The target is an RNA 2',3'-cyclic phosphodiesterase from Psychromonas, possibly a single domain of it, and the binder is a nanobody (VHH). All structures and binding outcomes described here come from prediction, and none has been measured.

Target sequence: MTKRLFLGIALDKQQTQQLSKLQANFDSAVRLVPAANLHMTLLFLGLIDDKTQQQLEEQISLMDKPKFNLSLDKLDHWAKPKILCLTGQIDDPALLKLAKNCSALSTQFKLYKDENPFTPHITLARKAKYLPENMSTSVDIQPLLLTPKTLHLFHSQSTIEGVKYQILRSWNLE

Starting design: QVQLQESGGGLVQPGGSLRLSCAASGTISDDDDLGWYRQAPGKERELVASIYLDRYTYYAESVEGRFTISRDNVKNTLYLQMNSLKPEDTAMYYCRDFDTESWGQGTQVTVSS

A model of the two together, with the target as the first chain:
Amino acid sequence: MTKRLFLGIALDKQQTQQLSKLQANFDSAVRLVPAANLHMTLLFLGLIDDKTQQQLEEQISLMDKPKFNLSLDKLDHWAKPKILCLTGQIDDPALLKLAKNCSALSTQFKLYKDENPFTPHITLARKAKYLPENMSTSVDIQPLLLTPKTLHLFHSQSTIEGVKYQILRSWNLE
Amino acid sequence: QVQLQESGGGLVQPGGSLRLSCAASGTISDDDDLGWYRQAPGKERELVASIYLDRYTYYAESVEGRFTISRDNVKNTLYLQMNSLKPEDTAMYYCRDFDTESWGQGTQVTVSS
Repeated sequence: MTKRLFLGIALDKQQTQQLSKLQANFDSAVRLVPAANLHMTLLFLGLIDDKTQQQLEEQISLMDKPKFNLSLDKLDHWAKPKILCLTGQIDDPALLKLAKNCSALSTQFKLYKDENPFTPHITLARKAKYLPENMSTSVDIQPLLLTPKTLHLFHSQSTIEGVKYQILRSWNLE
Repeated sequence: QVQLQESGGGLVQPGGSLRLSCAASGTISDDDDLGWYRQAPGKERELVASIYLDRYTYYAESVEGRFTISRDNVKNTLYLQMNSLKPEDTAMYYCRDFDTESWGQGTQVTVSS
């Protein structure tokens, strides 16, 4: 049996509330990401069986998992996946190191490949055909500050009510 | 409920190419995980390729570099471009939506010298 898994960063209540306020400015035509699903993905693992999951967890436990700081301050539209997302520049070398270590897992286990380079982001809405013109220049984007303490292994579960994420295991960022 | 229909199979010589299509008869969410499986005679059905969010792709080692999975969300269609085909690629190919757990009926690909 396989599960759709990814490594990611969860948001706290204050961060989630900040993003929910931003989402309230979006057109009703887009599909908002539910508050419970807001997150930042570090590595998409794909469809993983139980044996491979155990091996991945062992390697994640052994790899360096540095703490990092990240400011997400740009509302962006990615046309191919049709999403609205919050992005930012990577200024902290610790995040680059963490992303590199995650990429090494992907190579070692021949996992799903991201066709785009790693770009830190939080998806806010889907089915977005374009960035609304009034939103790109006139929306006051308060930077979202991320200083997470924990890395999570998420199970992405499709349900009749939509996708739900379950944390399967967590590690401290050091 | 989503119904999936594969097409594009056929007989091809080694080294040839085929493009499989999978049309959906309902709404497929943009964030569904979609894939192609194949089953050769006397073997178990195996995952060949999958795509998630038009961004994350997986390929079985036996087809990597030769097959390309893609999705057209306007046409609601999943594709598998198969290049440099080999006799061991001979199988019934099935489209799958992992999120609805739907399967197609399959399309036969035969690679014969």

Residues are numbered sequentially along each chain, without an antibody numbering scheme. The starting design meets the target largely through CDR2. Binder S50, Y52, Y56 and Y58 lie against a patch made of target R4, F44 and Y112, while the backbones of binder R55 and T57 hydrogen-bond to those of target E115 and K113. In CDR1, D31 pairs with target R31, and D33 touches target L47 and Y112. In CDR3, F98 rests against target L47, and D99 engages target R4 and S158. Framework residues E61 and E64 form salt bridges with target K110 and K113.

Each step alters the reference, meaning the best design so far, and is compared with it. The starting design is the first reference.

## Step 1: Y52R

Y52R in CDR2 is predicted to bind worse. The tyrosine lies against target R4 and F44, whereas the arginine variant cannot be placed on the target with confidence. Removing an aromatic ring and bringing a positive charge near target R4 may both contribute. The reference is retained.

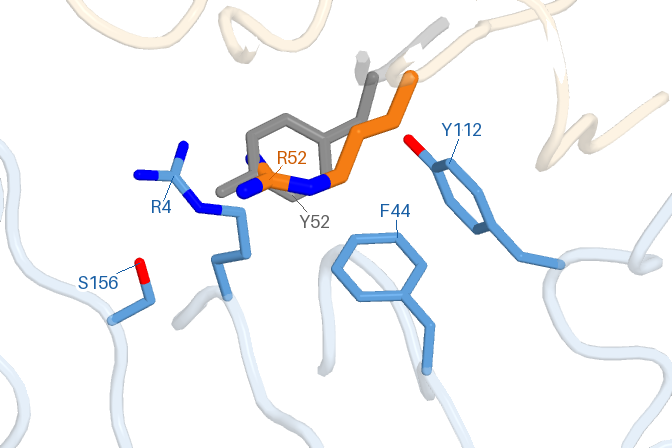
Y52R is shown with target R4, F44, Y112 and S156, with the old side chain in gray, the new one in orange and target residues in blue. Each close-up shows one of several predicted models, with close polar atoms joined by dashes; the text counts only contacts that most of the models share.

## Step 2: S50Y and Y56L

Together, S50Y and Y56L are computed to be strongly unfavorable. In the reference, binder S50 hydrogen-bonds to target Y112, and binder Y56 contacts target F44, Y112 and D114. The variant has no reliable binding geometry and is discarded. Crowding at position 50 and loss of the ring at 56 are both plausible causes, which this step cannot separate.

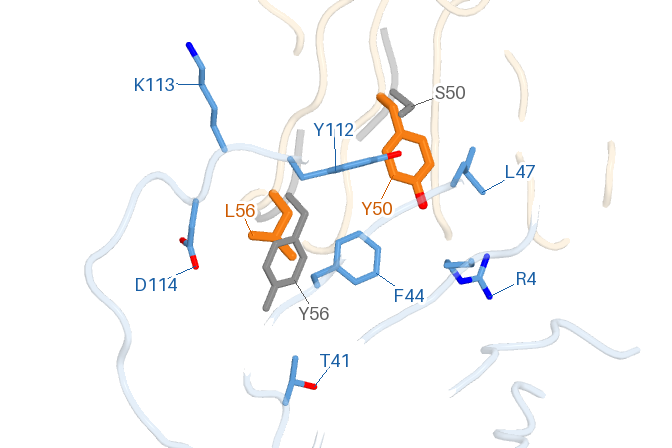
S50Y and Y56L are shown with target residues including F44, L47, Y112 and D114.

## Step 3: S29T

With S29T in CDR1, predicted binding is essentially unchanged. The serine only grazes target R31, and the threonine makes no persistent contact. An extra methyl group at the rim of the interface seems to matter little, and S29 stays.

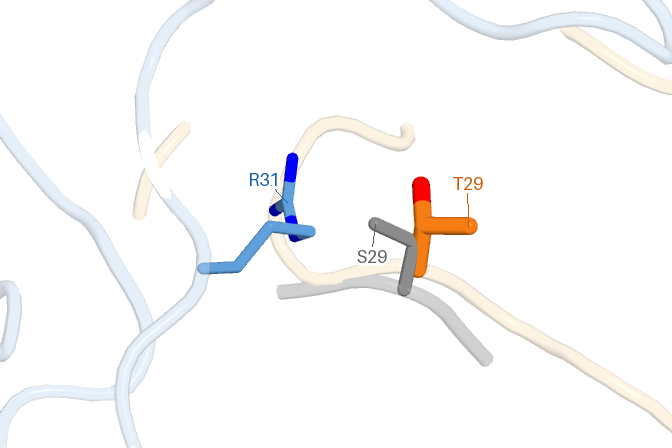
S29T is shown with target R31.

## Step 4: F98Y

F98Y in CDR3 is favored by the calculation. The phenylalanine rests against target L47. Tyrosine keeps that contact, also lies against target R4, and hydrogen-bonds to the backbone of target T2. The added hydroxyl may help by reaching the polar edge of this patch while the ring stays on the leucine. This design becomes the reference.

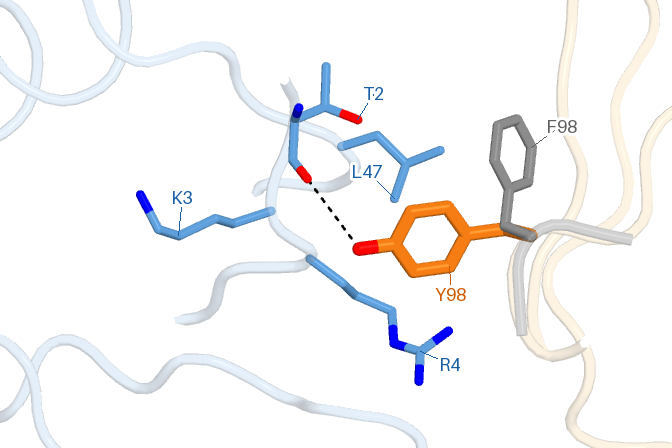
F98Y is shown with target T2, K3, R4 and L47.

## Step 5: Y52L

The predicted effect of Y52L is strongly negative. Leucine keeps the contact with target F44 and adds G46, L47 and Y112, but no longer meets R4. Binder D33 gives up target L47 and Y112 for a salt bridge with R4, and binder R55 loses its backbone bond to target E115. A short, branched side chain apparently cannot hold the arrangement that tyrosine supports, despite touching more neighbors. Y52 is kept.

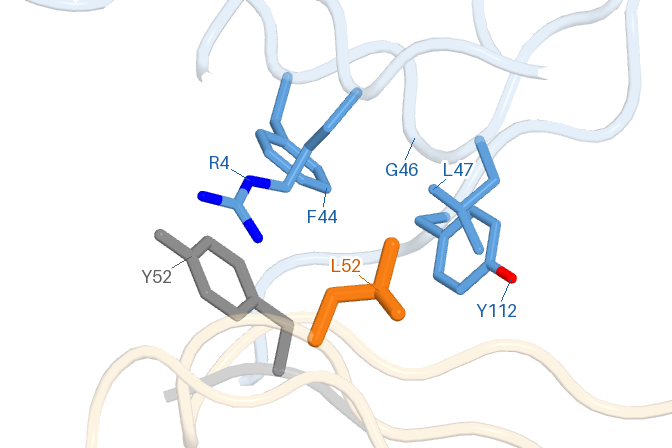
Y52L is shown with target R4, F44, G46, L47 and Y112.

## Step 6: D33G and Y56H

The variant carrying D33G and Y56H is predicted to bind much worse. Glycine removes the side chain that touches target L47 and hydrogen-bonds to Y112, while histidine offers a smaller, more polar ring to target F44, Y112 and D114. No dependable model of the complex emerges, and the loss cannot be assigned to either change alone. Neither is adopted.

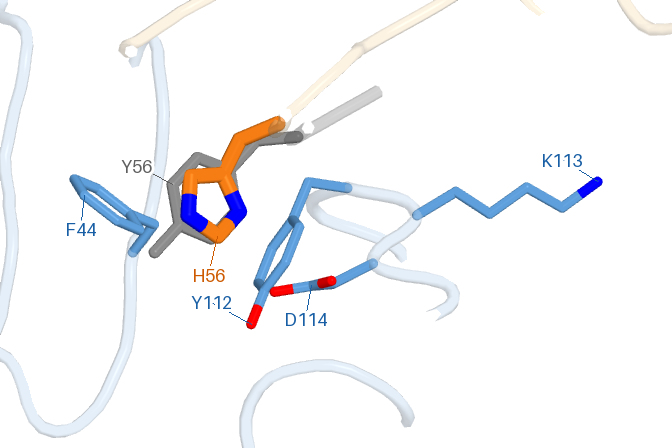
Y56H, one of the two changes, is shown with target F44, Y112, K113 and D114.

## Step 7: R55M and T57Y

With R55M and T57Y in CDR2, predicted binding is improved. Methionine gives up the arginine's salt bridge with target D114 and settles against W78 and P81, surfaces suited to a flexible nonpolar chain. Tyrosine at 57 adds a hydrogen bond to target K80 and still contacts E115. The backbone bonds to target E115 and K113 both survive, and binder L53 now touches target R126. The gain belongs to the pair, since neither change is tested alone, and both enter the reference.

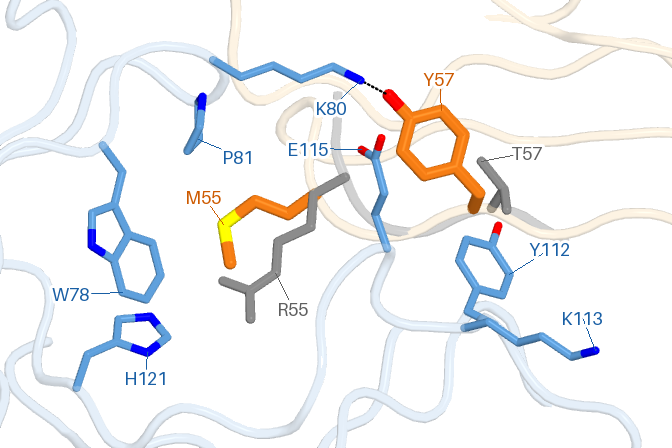
R55M and T57Y are shown with target residues including W78, K80, P81, K113 and E115.

## Step 8: D31W

D31W in CDR1 is computed to be roughly neutral. The aspartate's salt bridge with target R31 disappears, and the tryptophan finds no lasting partner. Neighboring binder D30 takes over the pairing with R31, which may explain the tolerance. Binder D33 also trades its hydrogen bond to target Y112 for a salt bridge with R4. The reference keeps D31.

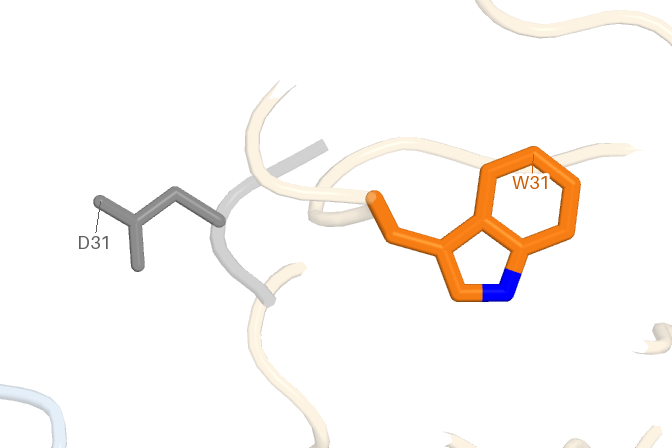
D31W is shown with the old binder laid onto the new pose and no target residue near enough to be drawn.

## Step 9: D99N

D99N in CDR3 is disfavored by the calculation. Asparagine preserves the hydrogen bond and close contact with target S158, but the salt bridge to target R4 becomes a neutral hydrogen bond. Elsewhere, binder D30 replaces D31 as the partner of target R31. Because the two amino acids are so similar in shape, the result suggests that the negative charge at 99 matters. The change is dropped.

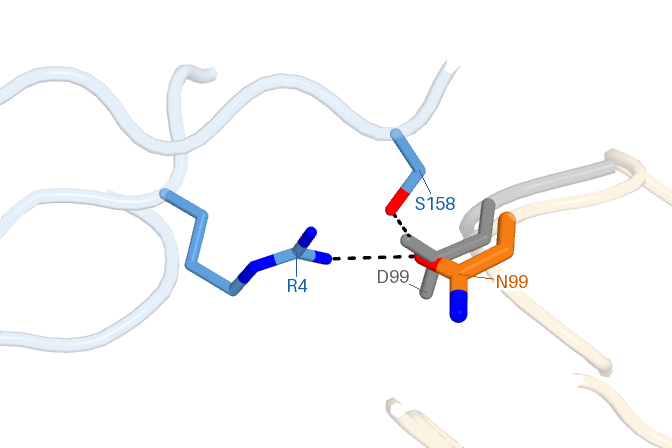
D99N is shown with target R4 and S158.

## Step 10: Y56P

Y56P greatly reduces predicted binding. The tyrosine spans target F44, Y112 and D114, and with proline the binding mode becomes uncertain. Proline removes the aromatic surface and may also distort the stretch of CDR2 whose backbone pairs with the target on either side of this position. The reference stands.

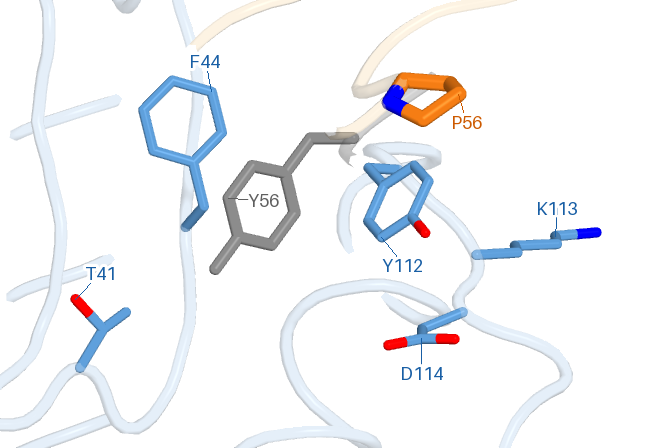
Y56P is shown with target T41, F44, Y112, K113 and D114.

## Step 11: S50L

For S50L, the predicted effect is large and negative. Serine sits close against target Y112 and hydrogen-bonds to it, whereas the leucine variant yields no trustworthy placement. Leucine cannot make that bond and is probably too bulky, a reading also consistent with the S50Y variant of step 2. Serine is retained.

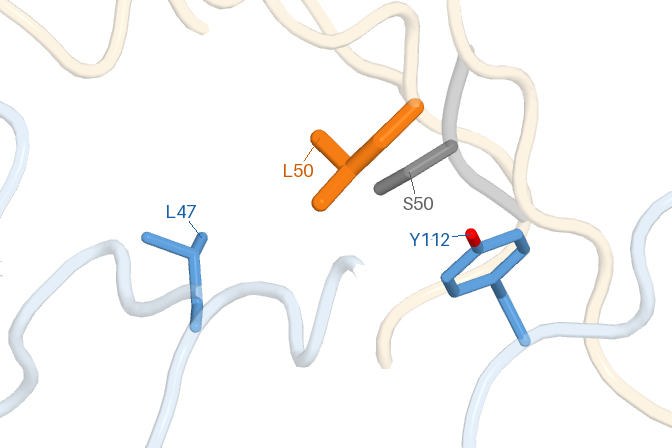
S50L is shown with target L47 and Y112.

## Step 12: Y56R

Y56R is predicted to bind far worse. Arginine reaches the same target residues as tyrosine, F44, Y112 and D114, but forms no salt bridge with the aspartate. Binder S50 loses contact with target Y112, and binder D33 switches from Y112 to R4. New contacts from binder Y37 to target T2 and from binder Y52 to target G46 point to a shifted fit. The tyrosine ring may help hold the binder in register around target Y112, and it stays.

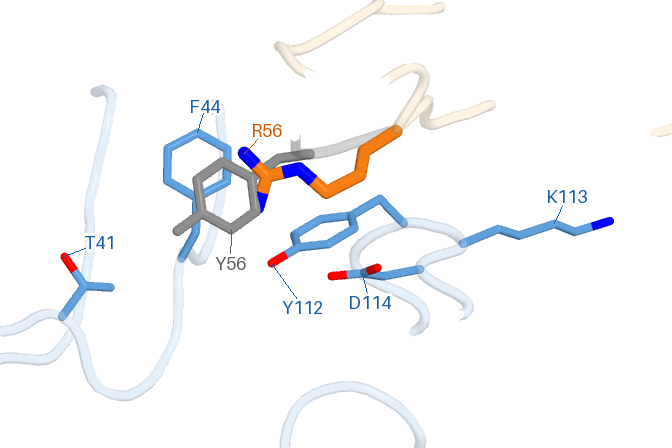
Y56R is shown with target T41, F44, Y112, K113 and D114.

## Step 13: Y98A

The calculation strongly disfavors Y98A. Alanine loses the contact with target R4 and the hydrogen bond to the T2 backbone, and only brushes L47. A methyl group probably leaves uncovered the surface that a ring fills. Binder D30 gains a salt bridge with target R31, evidently too little to compensate, and Y98 is kept.

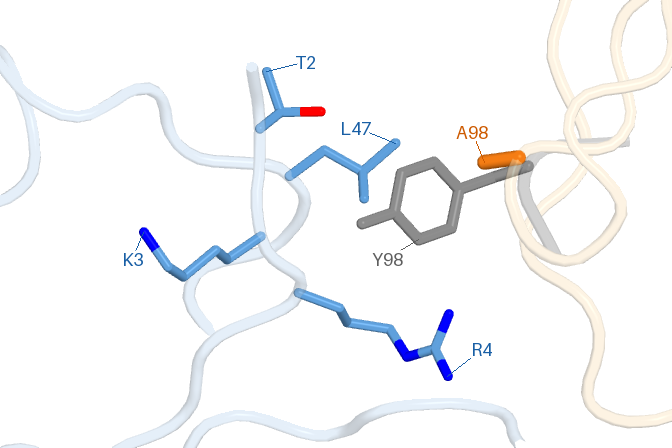
Y98A is shown with target T2, K3, R4 and L47.

## Step 14: Y56N

Y56N is computed to be highly unfavorable. Asparagine still touches target Y112 and D114 but falls short of F44. As with arginine here, binder S50 and D33 lose their hydrogen bonds to target Y112, and the same signs of a shifted fit appear. Since a long cationic chain and a short neutral one disturb the site alike, the missing tyrosine is the likely cause. The reference is unaltered.

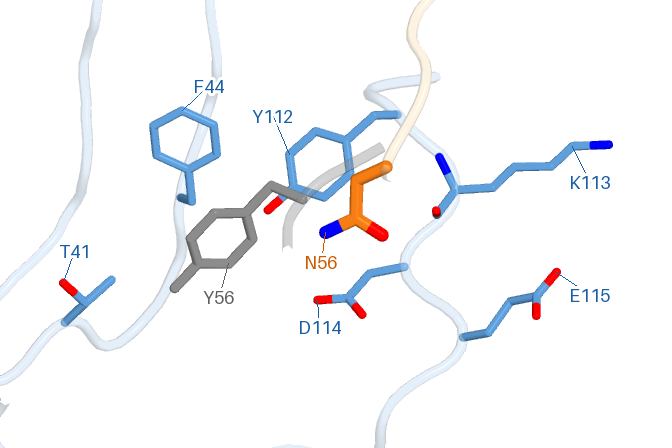
Y56N is shown with target residues including F44, Y112 and D114.

## Step 15: Y52F

With Y52F, predicted binding is reduced. Phenylalanine stays against target F44 but exchanges R4 for L47. Binder D33 again turns from target Y112 to R4, binder L53 moves from target R126 to F44, and binder M55 loses its backbone bond to target E115. Only the hydroxyl has been removed, so it may help orient the ring beside R4, although the reference shows no hydrogen bond from it. Tyrosine remains.

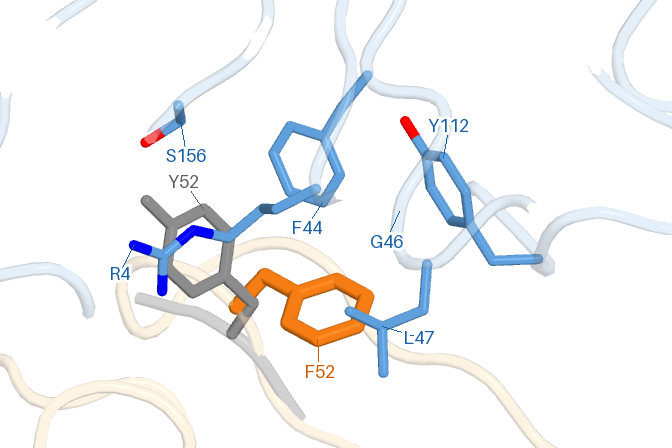
Y52F is shown with target residues including R4, F44, L47 and Y112.

## Step 16: Y98F

The reversal Y98F has no clear effect on predicted binding. Phenylalanine loses the contact with target R4 and the hydrogen bond to T2, yet lies against both T2 and L47. Binder Y52 gains a hydrogen bond to target R4, and binder D31 a salt bridge with target R126, which may compensate. Set beside steps 4 and 13, this suggests that the ring is the main requirement and that the hydroxyl's value depends on context. The reference keeps Y98.

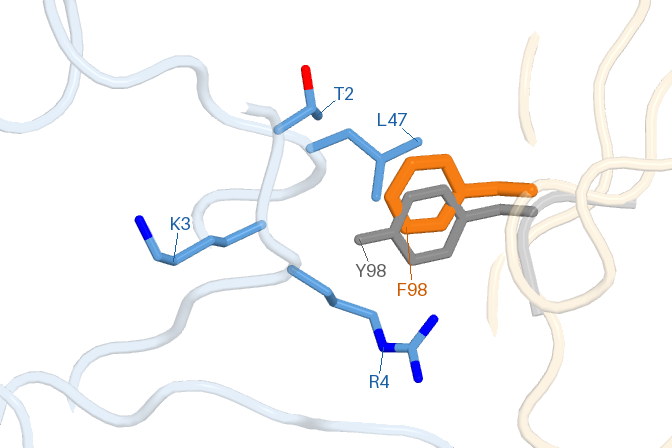
Y98F is shown with target T2, K3, R4 and L47.

## Step 17: D33E

The predicted effect of D33E in CDR1 is positive. Glutamate keeps the contact with target L47 and the hydrogen bond to Y112, lies against Y112 as well, and adds a salt bridge with R4. In earlier variants, aspartate reaches R4 only while losing its bond to Y112, so the extra methylene appears to let one side chain serve both. Although binder Y56 loses its contact with target Y112, this design becomes the reference.

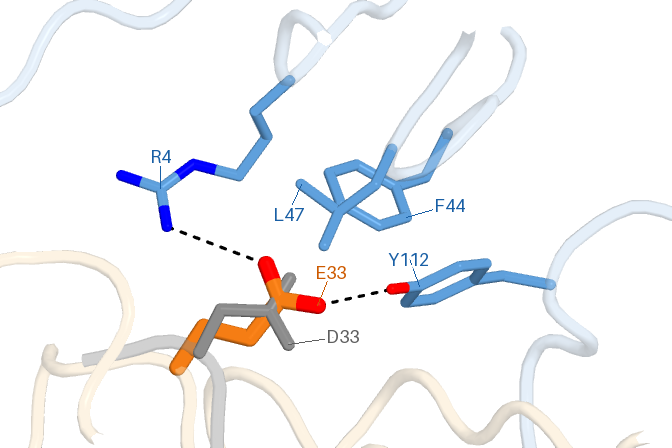
D33E is shown with target R4, F44, L47 and Y112.

## Step 18: D99Y

D99Y lowers predicted binding by a large margin. Tyrosine lies along target S158 and T159 and hydrogen-bonds to the backbone of I160, but gives up the salt bridge with R4 and the hydrogen bond to S158. Binder Y98 also loses target R4, and binder D54 loses target K80. As with D99N, the missing charge is a likely cause, here perhaps compounded by bulk. D99 is retained.

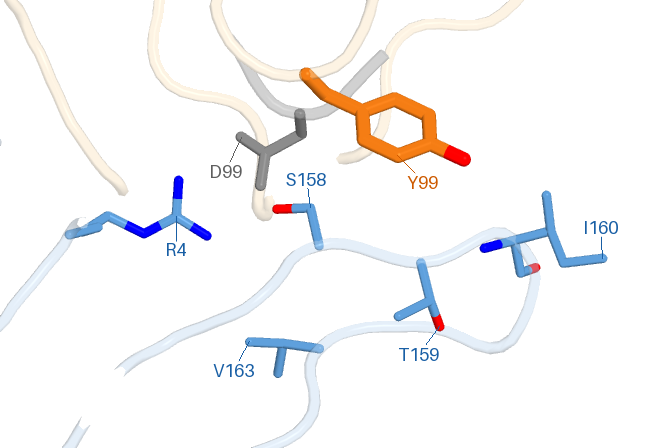
D99Y is shown with target R4, S158, T159, I160 and V163.

## The resulting design and the target's preferences

The best design overall is the reference from step 17, which carries D33E, R55M, T57Y and F98Y. It is predicted to bind far better than the starting design, and its interface is modelled with confidence.

Final design: QVQLQESGGGLVQPGGSLRLSCAASGTISDDDELGWYRQAPGKERELVASIYLDMYYYYAESVEGRFTISRDNVKNTLYLQMNSLKPEDTAMYYCRDYDTESWGQGTQVTVSS

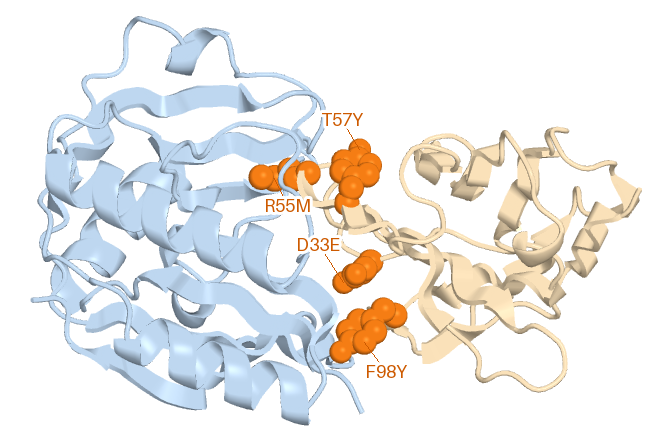
The whole final complex is shown with the target in pale blue, the binder in pale orange and the side chains that differ from the start as orange spheres.

The predictions favor a binder organized around target R4, F44, L47 and Y112. Binder positions 52 and 56 call for tyrosine against F44, and position 50 for a small hydrogen-bonding residue, serine, beside Y112. Position 98 needs an aromatic ring over L47, with tyrosine favored in one background and matched by phenylalanine in another. Target R4 is best met by acidic side chains: aspartate at 99, which also bonds to S158, and glutamate at 33, long enough to engage Y112 too.

Farther along CDR2, the calculation favors methionine at 55 and tyrosine at 57 as a pair, facing target P81 and K80 with the backbone bonds to K113 and E115 intact. Positions 29 and 31 tolerate the changes tried, without predicted gain. The changes to avoid are bulk at 50, replacement of either tyrosine at 52 or 56, truncation at 98 and loss of the charge at 99. New contacts elsewhere do not make up for these losses in the predictions.